Edits to a minibinder against a Gordonia PPOX class F420-dependent oxidoreductase

Target sequence: MSEPTLSDPAIRDFLTSGTKTGHLGYTAADGRPLVVPVWFVLDGDRIAFNTGATTAKGRALLRDSRVVMAVDLPEPPFGFVQVQGIARVTDDLDEVRRIATMCGARYMGAERAEEFGARNGVTGELGIWIEPSKVIASLDVTA

Starting binder, 74 residues: GESLEIRFRRLVAEARKYKDSPQFLYIMGVDEAQNLEEENKGDPDVDQKIADAIAVFAPLYQEYKAEYEAAQAQ

Co-folded model of the target and the binder:
């Protein structure tokens, strides 16, 4: 039977509800595993977010595309999704701005979406997609 | 070569645009801390530089905390 994917409506609903951050796992230049919170959205069947090209995170993703993202709900009904995958990077300013505007809409509301998009739709900012290779989900744990 | 004072002043100015989102503020703070760690690897002052960068957000967190606690007391 089918394995979990980002096209599964229940997984999509879990990932997009509320303002849960994604905990992005990536590899530092010296090989250490690092994890940070990021704002994210779904763009089709990929996770999408922005980061600056010269940030530690941005430099790492340009160097090593292997990533993981974990999203959890630490209160009832609890839940967890882990997405393992490959980061794809764009510096196309229209795409960067589009992704940032969607993040702004999700986390700051529609009225500030364009402000956040303009903040990130500039040279030096990257759009990142995570193309999933494996999804692990445990939803509605206490239902 | 930008001095840390100028860099942190710029960071505070940007952070104030988002002072109503403590979530975005701590994302900015984590990013800055990680940037400083990478840029200053091997520098004995790196922990202080990270602490100084995190401290930049303290007034904004206090503003949010006061409003949150006032709302909870209703």
């Amino acid at each position: 039977m089918s394995e979990p994917t980002l096209s599964d409506p229940a997984i999509r609903d879990f990932l997009t509800s509320g303002t849960k951050t994604g905990h992005l796992g990536y590899t530092a230049a010296d090989g250490r595993p690092l994890v940070v919170p990021v704002w994210f959205v779904l763009d089709g069947d990929r996770i999408a977010f922005n980061t600056g090209a010269t940030t530690a995170k941005g430099r790492a993703l340009l160097r090593d595309s292997r990533v993981v993202m974990a999203v959890d709900l630490p209160e009832p009904p609890f839940g967890f999704v882990q997405v393992q995958g490959i980061a794809r990077v764009t510096d196309d300013l229209d795409e960067v701005r589009r992704i940032a505007t969607m993040c702004g809409a999700r986390y700051m509301g529609a009225e500030r979406a364009e402000e956040f998009g303009a903040r990130n739709g500039v040279t030096g900012e990257l759009g990142i997609w995570i193309e999933p290779s494996k999804v692990i989900a445990s939803l509605d744990v206490t239902a | 070569g930008e001095s840390l004072e100028i860099r942190f002043r710029r960071l505070v100015a940007e952070a104030r645009k988002y002072k109503d989102s403590p979530q975005f503020l701590y994302i900015m703070g984590v990013d800055e801390a990680q940037n400083l760690e990478e840029e200053n690897k091997g520098d004995p002052d790196v922990d202080q530089k990270i602490a100084d960068a995190i401290a930049v957000f303290a007034p904004l967190y206090q503003e949010y905390k006061a409003e949150y606690e006032a709302a909870q007391a209703q």

The site ran from the target's strand residues V36, P37 and V38 and neighbouring W39 out to several charged side chains, among them R32, K57, R59, R112 and R119. The binder laid its second helix across the strand, while its first helix and the following loop met target R112 and R119. All structures and binding effects here are model predictions, and experiments might show otherwise. Each round edited the parent sequence, meaning the best design up to that point.

Round 1. The edits were F24M, E38Y and E39D, all in helix 2. Binder F24 had rested against target W39, F116 and R119, and E38 had touched target A56 and formed a salt bridge with R59. Binder E39 had no lasting contact. The computed result was much weaker binding, with no reliable placement on the target. Losing an aromatic ring and a charge pair together could account for this, but their effects could not be separated.

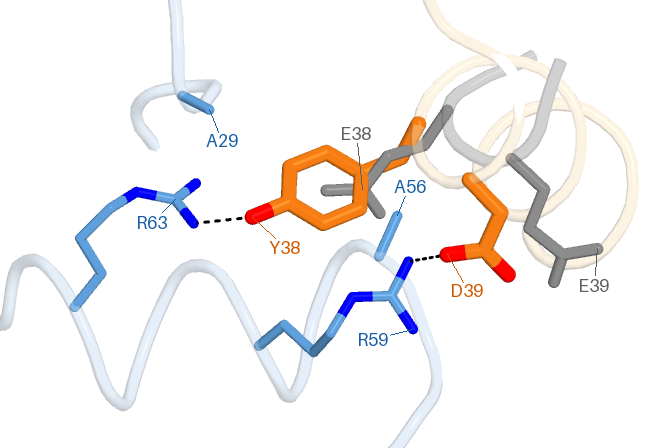
Binder edits E38Y and E39D near target A56, R59 and R63, with old side chains gray, new ones orange and target residues blue. Dashes in these pictures mark polar contacts in a single prediction; the text follows the consensus of the predictions, so the two can differ.

Round 2. E38S alone replaced the glutamate that met target A56 and R59. Swapping in serine was predicted to leave a far weaker binder, and no dependable complex emerged. Serine is short and uncharged, so the likely cost was the salt bridge to target R59.

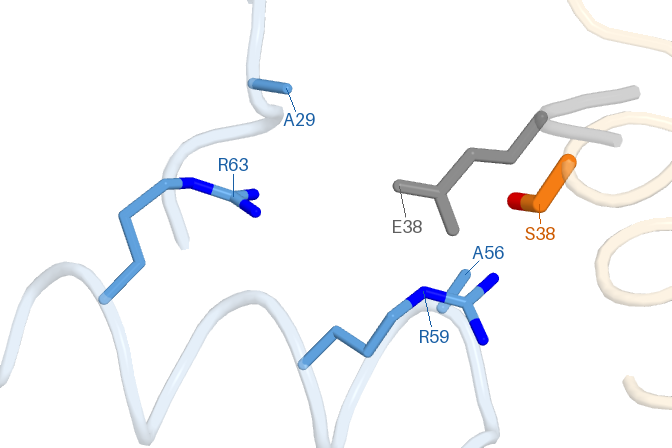
Binder edit E38S beside target A56, R59 and R63.

Round 3. Y26S, E37Y and E38F came together. Binder Y26 had leaned on target P37, while E37 and E38 had paired with target R32 and R59. Carrying these edits, the binder formed a much weaker modelled interaction than the parent sequence, and its position was uncertain. Aromatic rings probably could not stand in for two acids facing arginines, though the smaller residue at 26 may also have mattered.

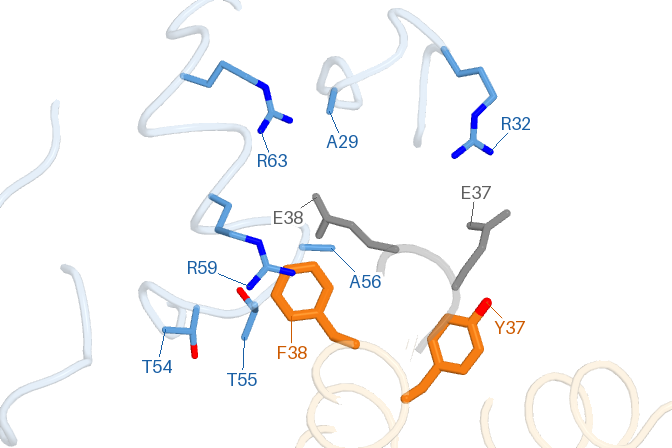
Binder edits E38F and E37Y near target R32, A56 and R59.

Round 4. The edits were I27K, E37Q and E39D. Binder I27 had sat against target P37, V38 and W39, E37 had paired with target R32, and E39 had no regular partner. The combination hurt predicted binding badly and gave no trustworthy pose. Either a charge on a nonpolar patch or the neutralized salt bridge could have been responsible.

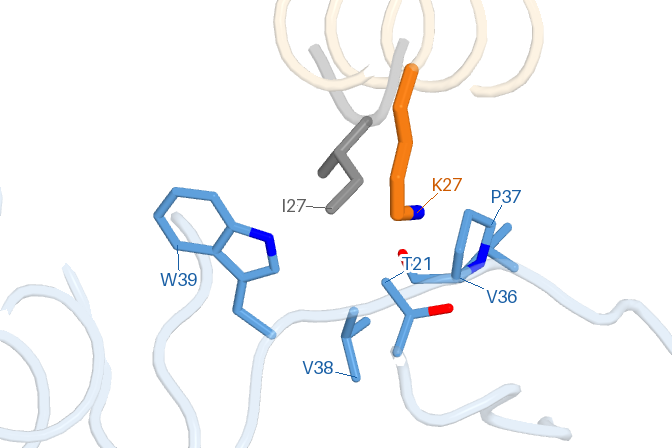
Binder edit I27K beside target P37, V38 and W39.

Round 5. E14D shortened the helix 1 acid that formed a salt bridge with target R119. Its computed effect on binding was essentially nil, and the edit was not kept. Aspartate made the same bridge, presumably because the flexible arginine could accommodate a shorter partner.

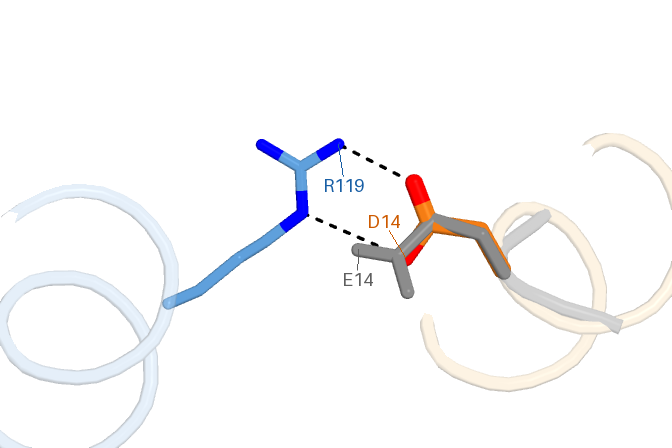
Binder edit E14D with target R119.

Round 6. F24Y, V30F and D31E altered helix 2. Binder F24 had contacted target W39, F116 and R119, V30 had touched target V36 and P37, and D31 had paired with target K57. Calculations indicated that the set favored complex formation, and it became the parent sequence. Binder Y24 kept target W39 and F116 but not R119, F30 covered target V36 and P37, and E31 held target K57 while also reaching T55. Nearby, binder D20 took over the bridge to target R119 from E14, the backbones of binder Y18 and K19 replaced that of K17 in hydrogen bonding to target R112, and binder Y18 left target M108. Fuller coverage of the nonpolar strand was a plausible reason for the gain, but no single edit could be credited.

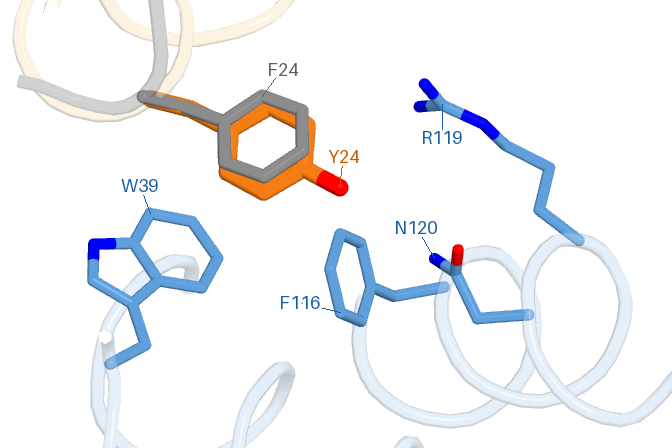
Binder edit F24Y among target W39, F116, R119 and N120.

Round 7. The edits were Y18E, E31K and E37G. Binder Y18 had lain against target R119 and bonded to R112 through its own backbone. Binder E31 had met target T55 and K57, and E37 had met target R32. Computed binding was far weaker, and no credible pose was found. A lysine facing target K57 would be expected to repel it, but the lost ring and the glycine, which removed an acid and may have loosened the helix, were also suspects.

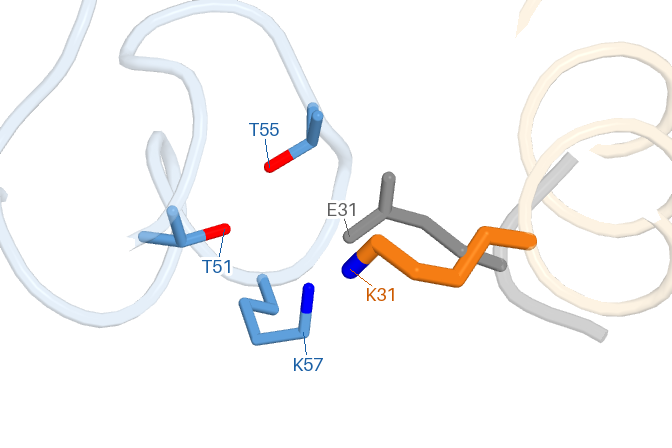
Binder edit E31K near target T51, T55 and K57.

Round 8. I27M, E31D and G42D were combined. Binder I27 had touched target P37 and W39, E31 had touched target T55 and K57, and loop residue G42 had no consistent contact. Swapping these in left an about equally good predicted binder, so the parent sequence stayed. Binder M27 added target V38, D31 kept the bridge to target K57 but lost T55, and D42 found no partner. Binder K41 moved away from target D30 and R32. Preserving nonpolar character at 27 and negative charge at 31 apparently sufficed, although gains and losses may have cancelled.

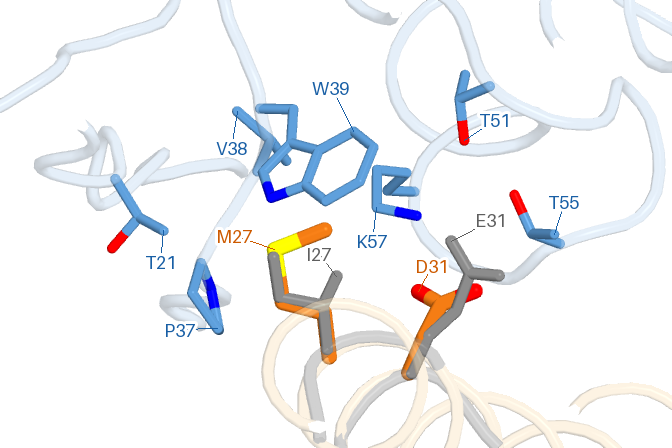
Binder edits I27M and E31D near target P37, V38, W39, T55 and K57.

Round 9. Q34L replaced a helix 2 glutamine that hydrogen bonded to target Y26 and rested on target V36. Carrying leucine, the binder formed a far weaker predicted interaction than the parent sequence and could not be placed with confidence. Leucine is similar in size but has no side-chain hydrogen bonding groups, which suggested that the polar amide mattered.

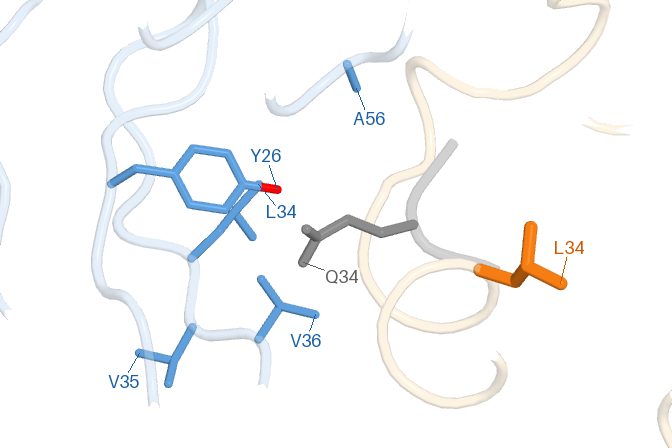
Binder edit Q34L beside target Y26, V36 and A56.

Round 10. The edits were Y26K, E31D and Q34L. Binder Y26 had only grazed target P37, E31 had contacted target T55 and K57, and Q34 had contacted target Y26 and V36. The changes sharply hurt modelled binding, leaving the pose unresolved. Q34L had done as much alone, so little could be learned about the other two edits.

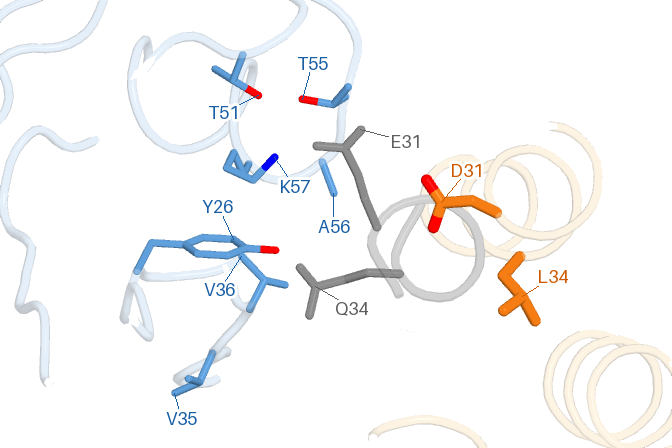
Binder edits Q34L and E31D near target Y26, V36, T55 and K57.

Round 11. E37K reversed the charge of the binder residue paired with target R32. The predicted effect on binding was strongly unfavorable, with no convincing complex. The likely reason was that an attraction had become a repulsion between two positive side chains.

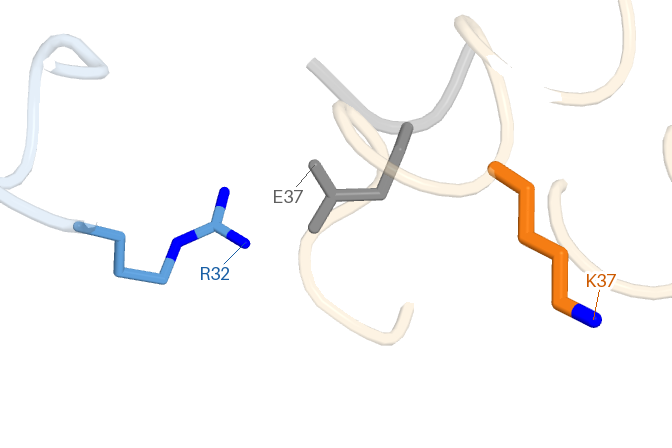
Binder edit E37K with target R32.

Round 12. D20T, Y26I and E31Q were made together. Binder D20 had paired with target R119, Y26 had brushed target P37, and E31 had met target T55 and K57. Calculations indicated that the set strongly disfavored complex formation. The binder adopted a different pose, with T20 hydrogen bonded to the backbone of target V89, Q31 against target R63, and I26 without a stable contact. Removing two salt bridges may have released it from its earlier position.

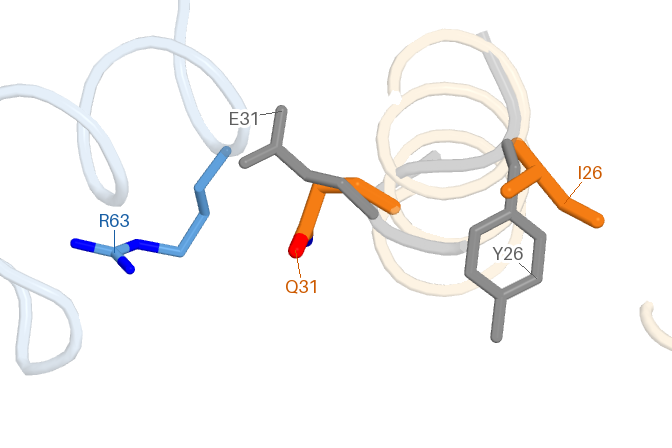
Binder edits E31Q and Y26I, with target R63.

Round 13. The edits were I27L, F30S and E31W. Binder I27 and F30 had together covered target V36, P37 and W39, and E31 had contacted target T55 and K57. The calculation gave much weaker binding and no reliable pose. Serine probably left the nonpolar patch uncovered, and tryptophan could not supply a charge for target K57, but neither edit was tested alone.

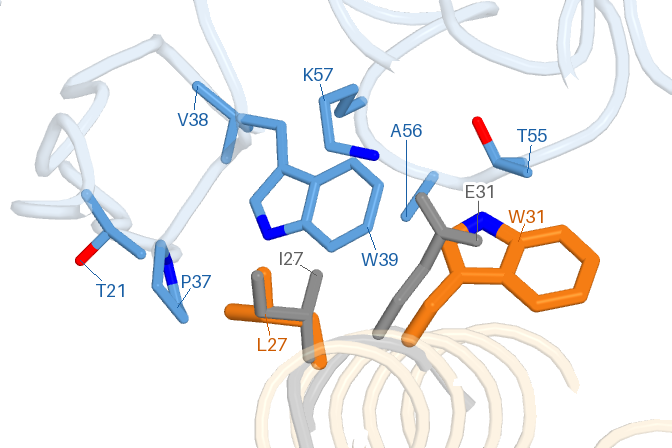
Binder edits E31W and I27L near target P37, W39, T55 and K57.

Round 14. Y18H replaced the helix 1 tyrosine that lay against target R119 and made a backbone hydrogen bond to target R112. Swapping in histidine left the binder about as good in the prediction, and the edit was not adopted. Both contacts survived, suggesting that a smaller polar ring could do the same job.

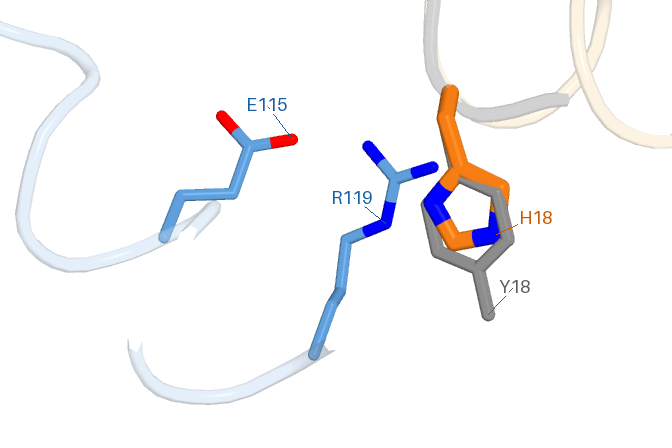
Binder edit Y18H near target E115 and R119.

Round 15. Y18F removed the hydroxyl from that same tyrosine beside target R112 and R119. Carrying phenylalanine, the binder had a much weaker computed interaction than the parent sequence, and its placement was doubtful. The contacts did not explain this, since the hydrogen bond had come from the backbone. With histidine tolerated, a polar ring may simply have suited these charged surroundings better.

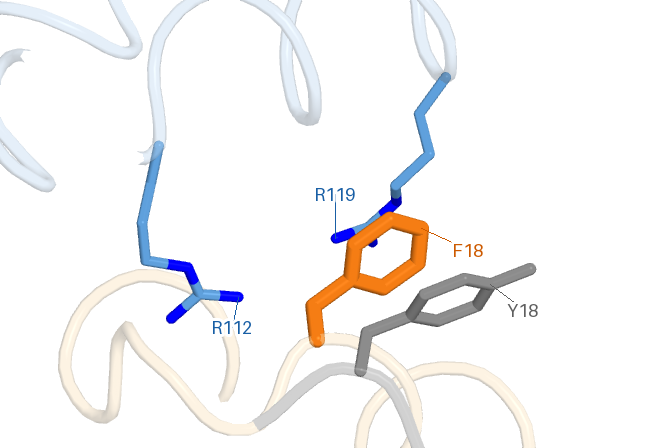
Binder edit Y18F near target R112 and R119.

Round 16. The edits were S21Y, Q34G and K41Y. Binder S21 had touched target M108, Q34 had met target Y26 and V36, and K41 had paired with target D30 while lying near the like charge of R32. The combination was predicted to hurt binding greatly, and no firm pose resulted. Losing the amide at 34 fitted round 9, although either bulky loop substitution could have contributed.

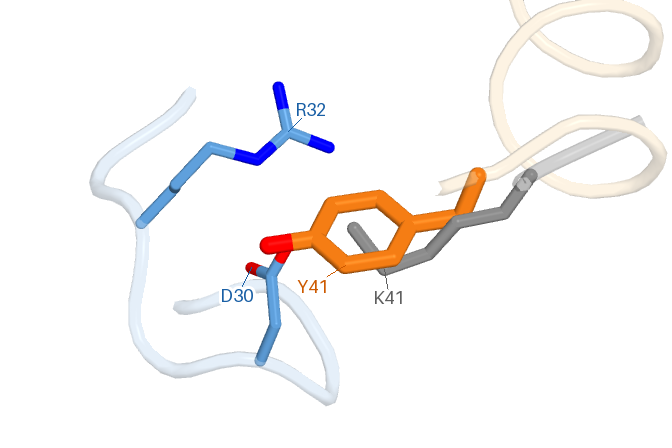
Binder edit K41Y beside target D30 and R32.

Round 17. L36F enlarged a binder helix 2 residue that had no lasting contact with the target. Its computed effect on binding was favorable, and the variant became the parent sequence. Binder F36 made no steady contact either. Elsewhere, binder D20 came near the like charge of target E115, and binder K41 stopped packing against target D30. These shifts did not explain the gain, which may have arisen within the binder's own fold.

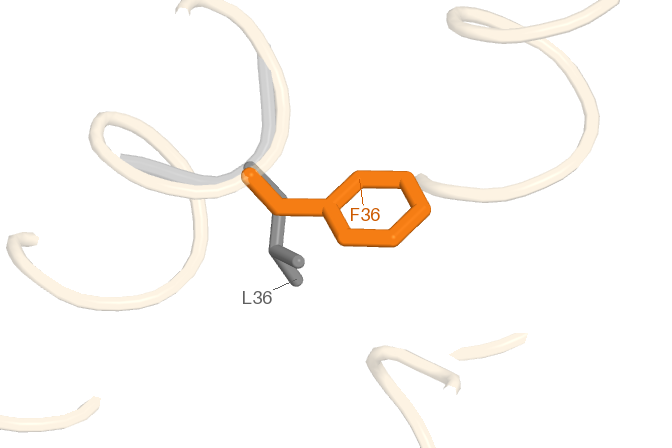
Binder edit L36F, with no target residue close enough to be drawn.

Round 18. Y18H was applied to the parent sequence that now included F36, again replacing the tyrosine that met target R112 and R119. Calculations indicated that it was roughly neutral toward complex formation, and it was not kept. As before, histidine preserved the backbone hydrogen bond and the packing, consistent with either polar ring serving here.

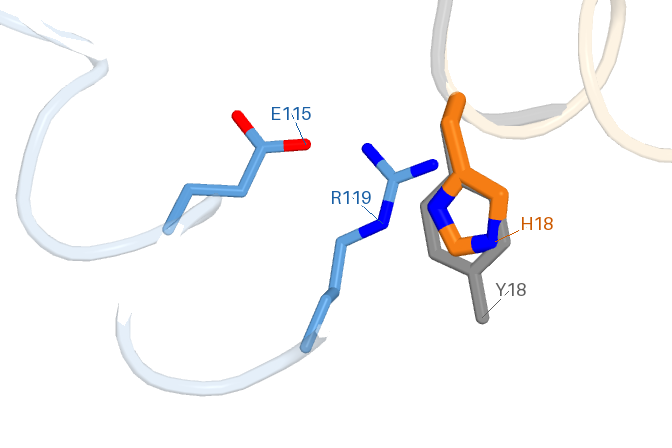
Binder edit Y18H beside target E115 and R119.

The best design came from round 17 and carried F24Y, V30F, D31E and L36F. Its predicted binding was far better than that of the start, with a confidently modelled interface in which binder Y24 also hydrogen bonded to target N120.

Final sequence: GESLEIRFRRLVAEARKYKDSPQYLYIMGFEEAQNFEEENKGDPDVDQKIADAIAVFAPLYQEYKAEYEAAQAQ

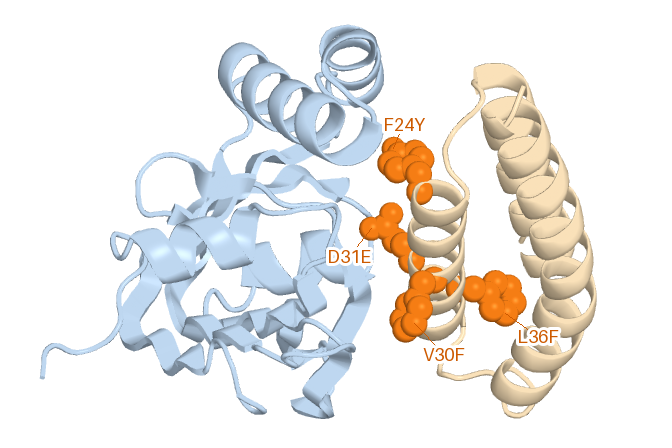
The whole final complex, with the target pale blue, the binder pale orange and the side chains that differ from the start as orange spheres.

The predictions favored a helix with a nonpolar centre flanked by acids. In the centre, that meant an aromatic residue at binder 24 against target W39 and F116, isoleucine or methionine at 27 over target P37 and W39, and phenylalanine at 30 over target V36 and P37. Binder Q23 and N35, never edited, added hydrogen bonds to target T19, W39 and A56. Acids belonged at binder 31, 37 and 38, facing target K57, R32 and R59, and probably at 20, facing target R119. Single edits supported 37 and 38 directly, whereas evidence for the other acids and the nonpolar centre came from combined edits.

The predictions also favored tyrosine or histidine at binder 18, phenylalanine at 36 outside the interface, and glutamine at 34, although its contacts were not among the steady ones in the final model. They argued against removing or reversing the charges at 31, 37 and 38, against replacing the polar side chains at 18 and 34 with purely nonpolar ones, and, less certainly, against putting charged or small polar residues over the target's nonpolar strand.